# Nanobody substitutions at the interface with an archaeal OB-fold protein

The target is a Zn-ribbon domain-containing OB-fold protein from Archaea.

Target sequence: MERFFEELGRRRFMVPRCVECGKYIYPPRDFCPFCNSRRTEWVEVEGEGTLYAFTTNPEGLHFAGKTVGIVELKEGFKVFSLINASIDELEVGQPVKLEFTEVDLGGERKIILHSFTPIQK

Starting nanobody, numbered sequentially along the chain: QVQLVESGGSLVQPGGSLRLSCAASGRIDFILYMGWFRQAPGKEREFVAAIITELGLINYADSAKGRFTLSRDNTKNTVYLQMNSLKPDDTAVYYCAALVLEETDKRPRFDDYWGQGTQVTVSS

Folding the sequences together gives this model.
């Protein structure tokens, strides 16, 4: 997890990938939960995906006052993330692309996080 | 269903400390965001602190900065709020809240769940 955030600070979305079964490991772990191999390597995610779910309740919990959702990446895993669009513009299943957003976590803690933006086609 | 049960609210003197806990039970596999809000008499409910469970990433309100610490026990689906240097302005009902992904037969959606609240009173 520590390397995951270090790479985000460099604007790289990196996760372990299992060398034996080829599956991506998210949240990051030092073993593959699919085949129990410890042979993993850190790889950069391409960042193309689709919007799996997003908040539709304005009274609901919003991280840092921003729209949040779940993106299903073509690498085969889901990510809970900031979505760079107003909730009225969003539709389940629409294509999204990876971006990087600076977020203030309170207490003078600023961090770069992965975020996703709808792609127009 | 998800149920949230708070505990640890009490009467304390200014400068004192309390530790609140919130245990989640039920269908907890899809809790995405869990934390604490508070409501003082005659005021609107306000954010205090929360964790994104997937990343272990913690967000604090400015009012909690440097005095409150959120932590999580991954094995028990429980979050804690350690409150230090308490002030009379911290007097409120503290609510645990969770954002849960609900998978329906049509579409996944987010729902929020709230505990019953626990009273914290900081007396002069």
């Amino acid at each position: 997890m520590e390397r995951f955030f270090e790479e985000l600070g460099r604007r790289r979305f990196m996760v372990p990938r299992c060398v034996e079964c080829g599956k991506y490991i998210y949240p990051p772990r030092d073993f593959c939960p699919f085949c129990n191999s410890r042979r993993t390597e850190w790889v950069e995610v391409e960042g193309e995906g689709t919007l799996y779910a997003f908040t539709t309740n304005p009274e609901g919990l919003h991280f840092a006052g921003k729209t949040v959702g779940i993106v299903e990446l073509k690498e085969g895993f889901k990510v809970f993330s900031l979505i760079n669009a107003s909730i009225d513009e969003l539709e389940v299943g629409q294509p999204v692309k990876l971006e990087f957003t600076e977020v203030d976590l309170g207490g003078e803690r600023k961090i770069i996080l992965h975020s996703f933006t709808p792609i127009q086609k | 269903q998800v149920q949230l049960v708070e505990s640890g609210g009490s009467l304390v003197q200014p400068g004192g400390s309390l530790r609140l806990s919130c245990a989640a039970s039920g269908r907890i596999d899809f809790i995405l965001y869990m934390g604490w809000f508070r409501q003082a008499p005659g005021k609107e409910r306000e954010f205090v602190a929360a964790i994104i469970t997937e990343l272990g990433l913690i967000n604090y309100a400015d009012s909690a900065k440097g005095r409150f610490t959120l932590s999580r026990d991954n094995t028990k689906n429980t979050v804690y709020l350690q409150m230090n240097s308490l002030k009379p302005d911290d007097t409120a009902v503290y609510y645990c809240a969770a954002l849960v992904l609900e998978e329906t037969d049509k579409r996944p959606r987010f729902d929020d769940y709230w505990g019953q609240g626990t009273q914290v009173t900081v007396s002069s």

All structures and outcomes described here come from computation, and no affinity has been measured.

## CDR1 and CDR2 at the target's L61–F63 loop

The Y33->D variant is predicted to bind the target more tightly than the starting design, the initial reference. In CDR1, Y33 packs against target L61. Aspartate keeps that contact and hydrogen-bonds to both the side chain and the backbone of target H62, while binder F47 and A50 also settle against L61. A short hydrogen-bond acceptor appears to suit this loop, and the variant becomes the reference.

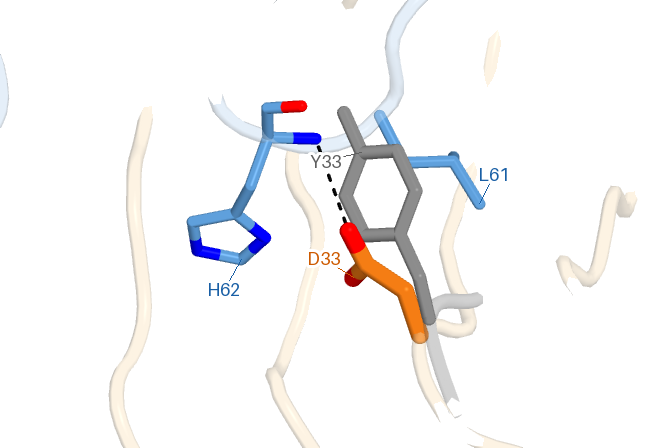
Y33->D beside target L61 and H62, with the old side chain in gray, the new one in orange and target residues in blue. The close-ups each come from a single predicted structure, whose polar contacts are dashed; the description keeps to bonds found in a majority of the models.

With I51->Q in CDR2 and A98->L in CDR3, the modelled association seems to deteriorate. Before and after substitution, these positions only graze target H62 and L61, respectively. Binder F47 and A50 lose their packing on L61, which suggests an indirect disturbance, although either substitution could be responsible. Neither is kept.

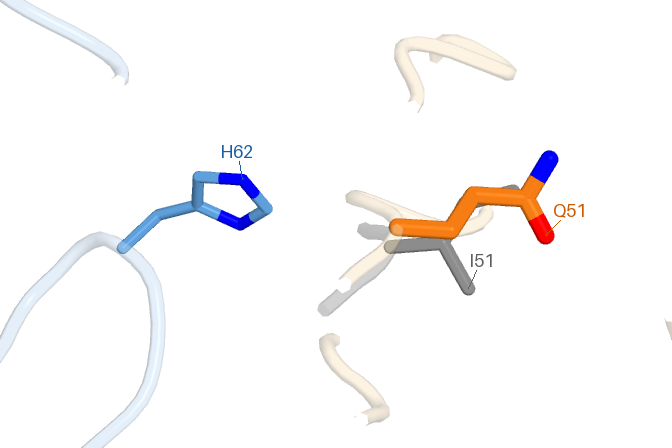
I51->Q near target H62.

The complex with the I52->Q variant is predicted to be weaker than the reference. In CDR2, I52 lies against target H62, F63 and F80. Glutamine loses F63, and binder D33 loses its bond to the H62 backbone. A polar amide is probably a poor match for this aromatic cluster, so isoleucine stays.

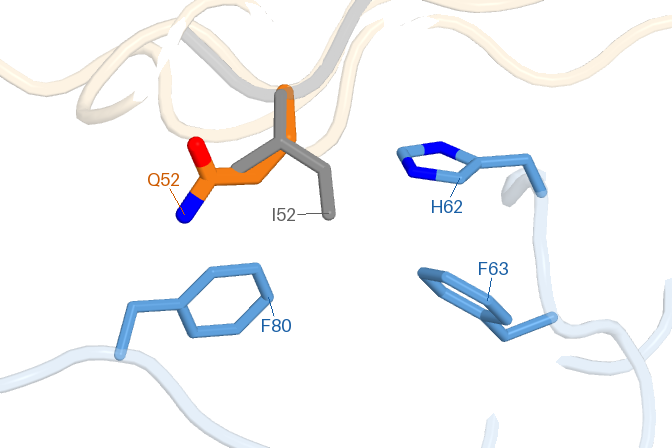
I52->Q among target H62, F63 and F80.

## CDR2 at the N-terminal helix

L55->F on the binder lowers predicted binding sharply relative to the reference. Leucine rests on F4 and F5 of the target helix, whereas phenylalanine leaves F4 and touches M1, F5 and H114. Binder E54 and L57 also lose hydrogen bonds to the target backbone. The ring may be too bulky to sit here without displacing its neighbours, and it is discarded.

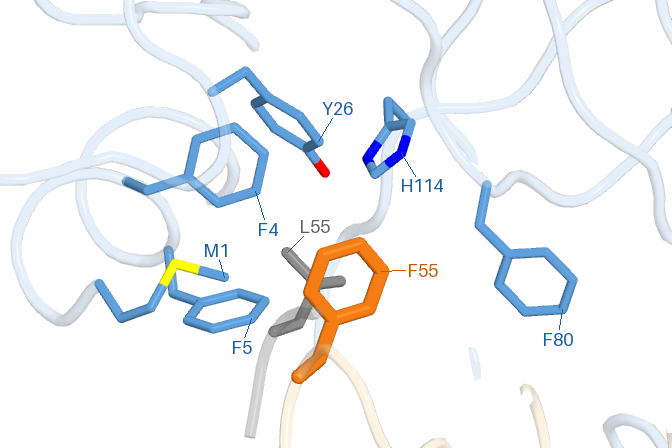
L55->F with target M1, F4, F5, Y26, F80 and H114.

## CDR3 on the strand surface

The F110->I variant is expected to bind more tightly than the reference. Both side chains pack against target A53, F54, T55, G69, I70 and F80, but with isoleucine the binder's main chain also hydrogen-bonds to target F54 and T56. The smaller, β-branched residue may let CDR3 approach the strand more closely while still covering it. This variant becomes the reference.

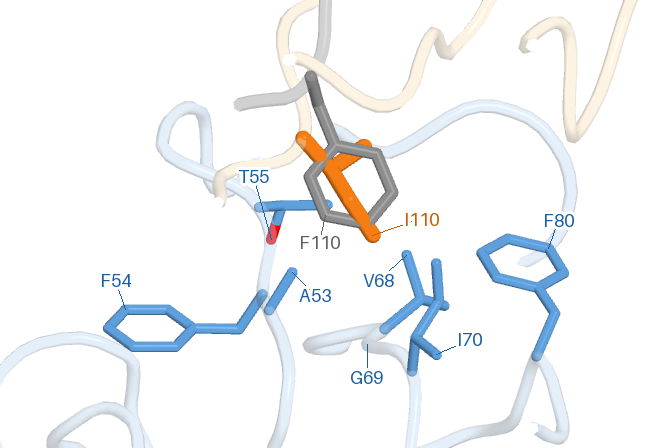
F110->I against target A53, F54, T55, V68, G69, I70 and F80.

## The CDR2 tip and the CDR3 flank

With E54->D, the predicted association seems to hold. Binder E54 packs on target Y26 and F80 and hydrogen-bonds to Y26 and the F80 backbone. The shorter aspartate gives these up and touches P27, while binder L55 picks up Y26. Either that packing compensates or the glutamate's bonds contribute little. The reference keeps E54.

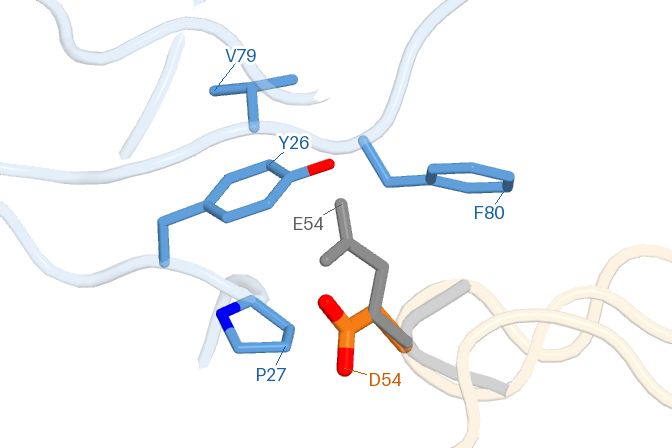
E54->D near target Y26, P27, V79 and F80.

The complex with the variant combining L55->V and D112->F is computed to be tighter than the reference. Valine retains target F4 and F5 and adds M1 and Y26, consistent with a site that prefers a compact side chain. In CDR3, phenylalanine trades the aspartate's hydrogen bond to target N57 for packing on E59 and L61. Both changes plausibly extend nonpolar contact, but their contributions cannot be separated. Both enter the reference.

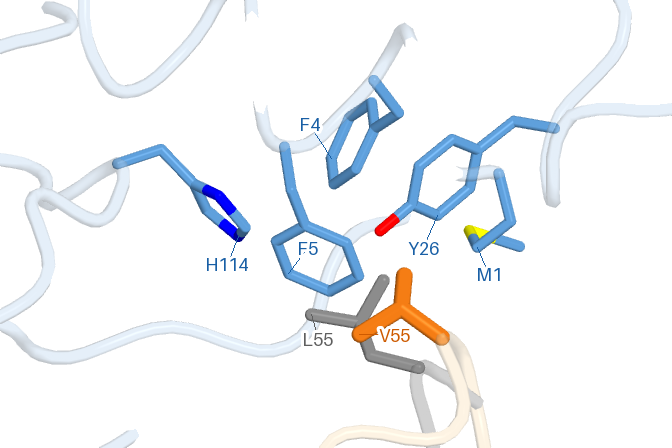
L55->V with target M1, F4, F5, Y26 and H114.

## The strand surface and the adjoining aromatic loop

I52->P with I110->L on the binder brings predicted binding far below the reference. Proline keeps target H62 but loses F63 and F80, and nearby binder E54 loses its hydrogen bonds. Leucine keeps target F54 and T55 but loses A53, G69 and I70. Proline may distort CDR2, and leucine's different branching may fit the strands poorly. The loss cannot be assigned to either alone, and both isoleucines stay.

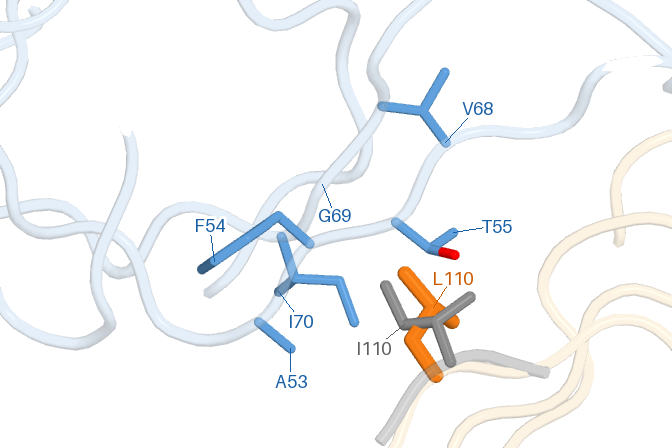
I110->L beside target A53, F54, T55, V68, G69 and I70.

The variant carrying D33->M and I58->R is predicted to bind less tightly than the reference. Methionine packs on target L61, F63 and F80, but cannot reproduce the aspartate's hydrogen bonds to H62. Binder position 58, in CDR2, remains marginal, brushing H62 as isoleucine and F63 and L105 as arginine. The new packing may not make up for the lost bonds, although the arginine could also contribute. Neither is retained.

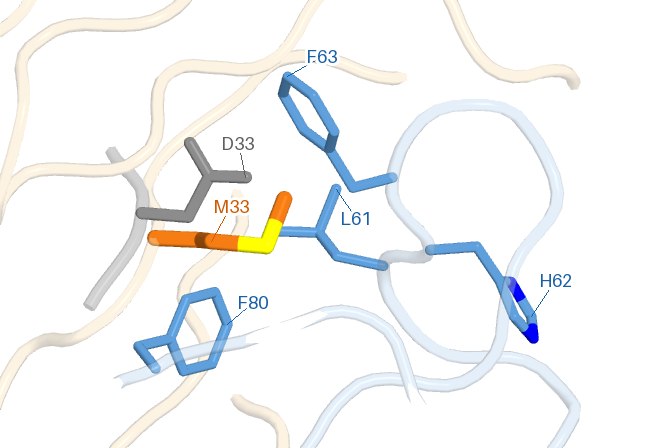
D33->M with target L61, H62, F63 and F80.

With I110->S, the modelled association seems to deteriorate greatly. Isoleucine covers target A53, F54, T55, G69 and I70, whereas serine gives up this packing and forms hydrogen bonds with T55 and T56. The pose shifts, and binder contacts with target Y26, L61 and H62 are also lost. Polar bonds apparently cannot replace a well-fitted nonpolar side chain here, so I110 remains.

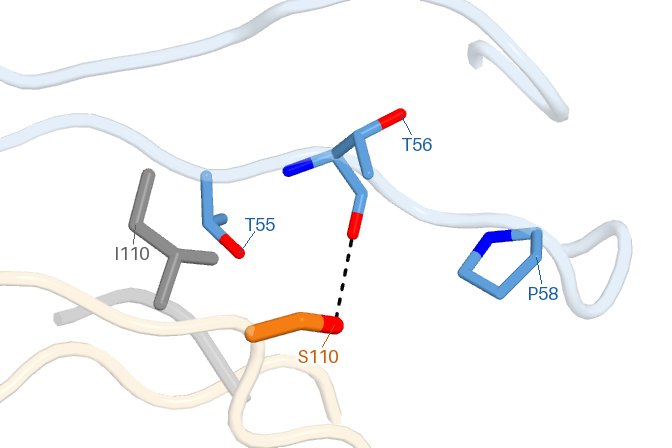
I110->S near target T55, T56 and P58, with the old binder superimposed on the new pose.

## CDR3 at target Y52

The complex with the E103->D variant is predicted to be about as tight as the reference. Binder E103 packs against target Y52 and hydrogen-bonds to it, while the shorter aspartate makes no persistent contact with the target. This interaction therefore seems dispensable, perhaps because water competes for it. The reference is unchanged.

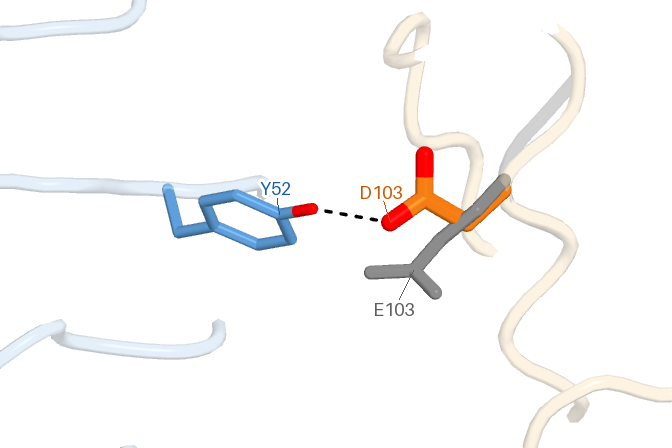
E103->D near target Y52.

## CDR1 and CDR2 around H62 and L105

D33->S with G35->N on the binder reduces predicted binding relative to the reference. Serine only grazes target H62, losing the aspartate's hydrogen bonds and its packing on L61. Asparagine forms its own bond to H62, from a CDR1 position where glycine scarcely meets L61. However, binder F37, F47 and A50 all lose contact with L61. The added side chain may crowd that leucine, though the loss of D33 could equally explain the result. Neither is kept.

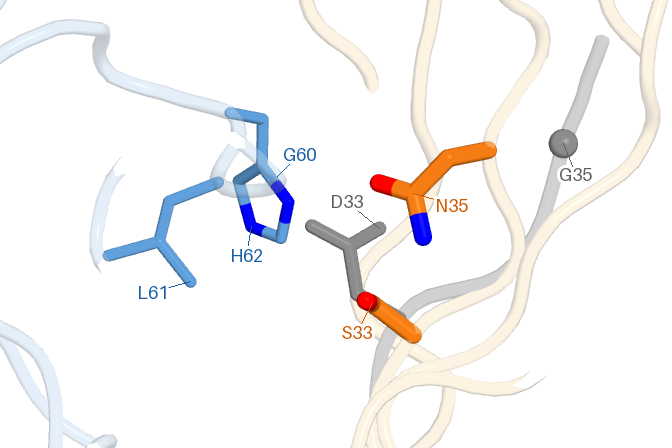
D33->S and G35->N beside target G60, L61 and H62.

The N59->D variant is expected to bind about as tightly as the reference. In CDR2, asparagine and aspartate both pack against target H62 and L105. Their similar shapes probably account for this, and the added charge brings no evident benefit. N59 stays.

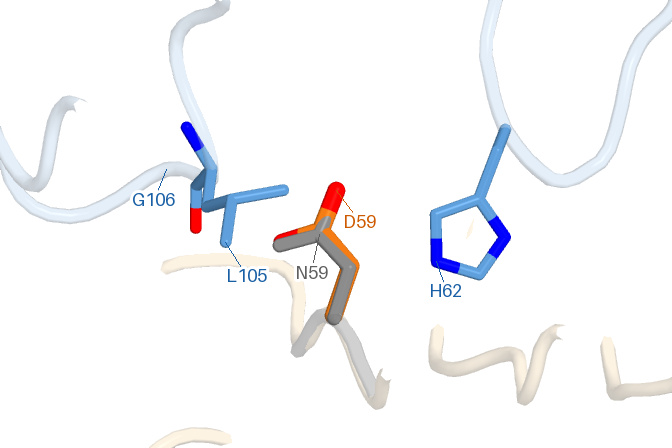
N59->D with target H62, L105 and G106.

With L32->T and L57->H, the computed association seems to deteriorate sharply. In CDR1, L32 spans target I70 and F80, while threonine reaches only F80. In CDR2, L57 packs on target F5 and L113, and its backbone hydrogen-bonds to H62. Histidine keeps F5 but exchanges the other contacts for target L105 and I111. Each substitution brings polarity to a hydrophobic patch, a likely cost that cannot be divided between them. Both leucines are retained.

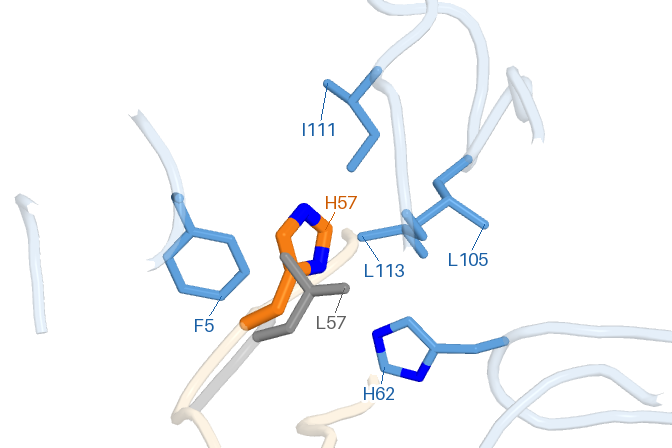
L57->H among target F5, H62, L105, I111 and L113.

The complex with the M34->F variant is predicted to be as tight as the reference. Both residues have only marginal contact with target L61, so this CDR1 side chain probably contributes little directly. Binder F112 loses its packing on target E59 without apparent cost. M34 is kept.

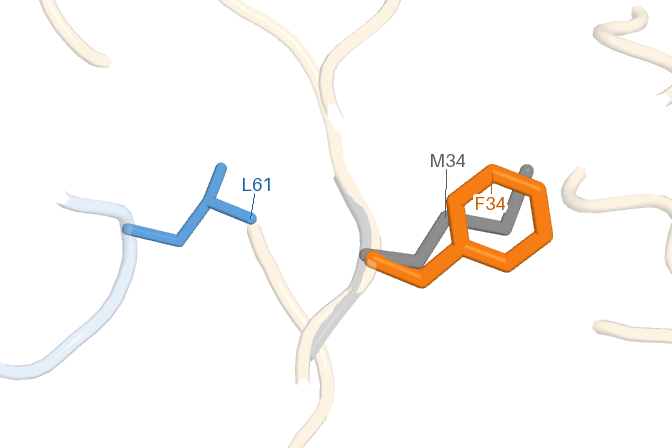
M34->F near target L61.

## The resulting interface

The best design carries Y33->D, L55->V, F110->I and D112->F. It is predicted to bind far more tightly than the starting nanobody, and its interface is modelled with confidence.

Final sequence: QVQLVESGGSLVQPGGSLRLSCAASGRIDFILDMGWFRQAPGKEREFVAAIITEVGLINYADSAKGRFTLSRDNTKNTVYLQMNSLKPDDTAVYYCAALVLEETDKRPRIDFYWGQGTQVTVSS

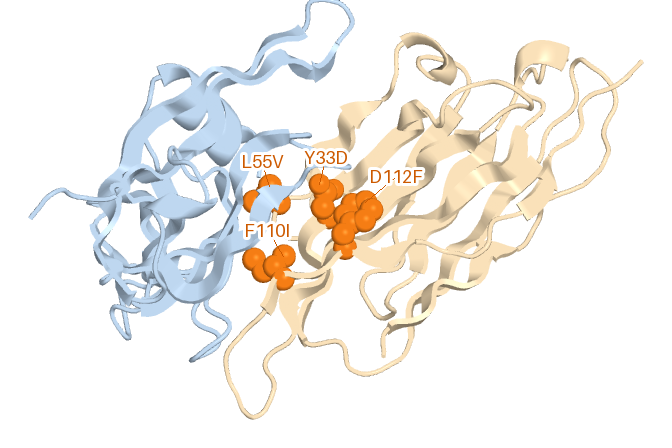
The final complex, with the target in pale blue, the binder in pale orange and the side chains that differ from the start as orange spheres.

The predictions favor closely fitted nonpolar side chains around a polar anchor at target H62. Aspartate at binder position 33 supplies that anchor, while binder F37, F47, A50 and F112 pack against the neighbouring target L61. On the strands formed by target A53–T55 and G69–I70, isoleucine at binder position 110 is preferred to phenylalanine and strongly preferred to serine. Binder I52 suits the aromatic cluster of target H62, F63 and F80.

At the target helix, the predictions favor a compact aliphatic residue at binder position 55, although valine's advantage is seen only together with F112. They also support keeping binder L32 against target I70 and F80 and binder L57 against target F5 and L113, again on the evidence of a paired substitution.

Binder positions 54, 59 and 103 tolerate aspartate, and position 34 tolerates phenylalanine, without predicted gain. The changes to avoid are an aromatic ring at binder position 55, polar residues at 52 or 110, and probably any substitution that loosens the binder's hold on target L61 and H62.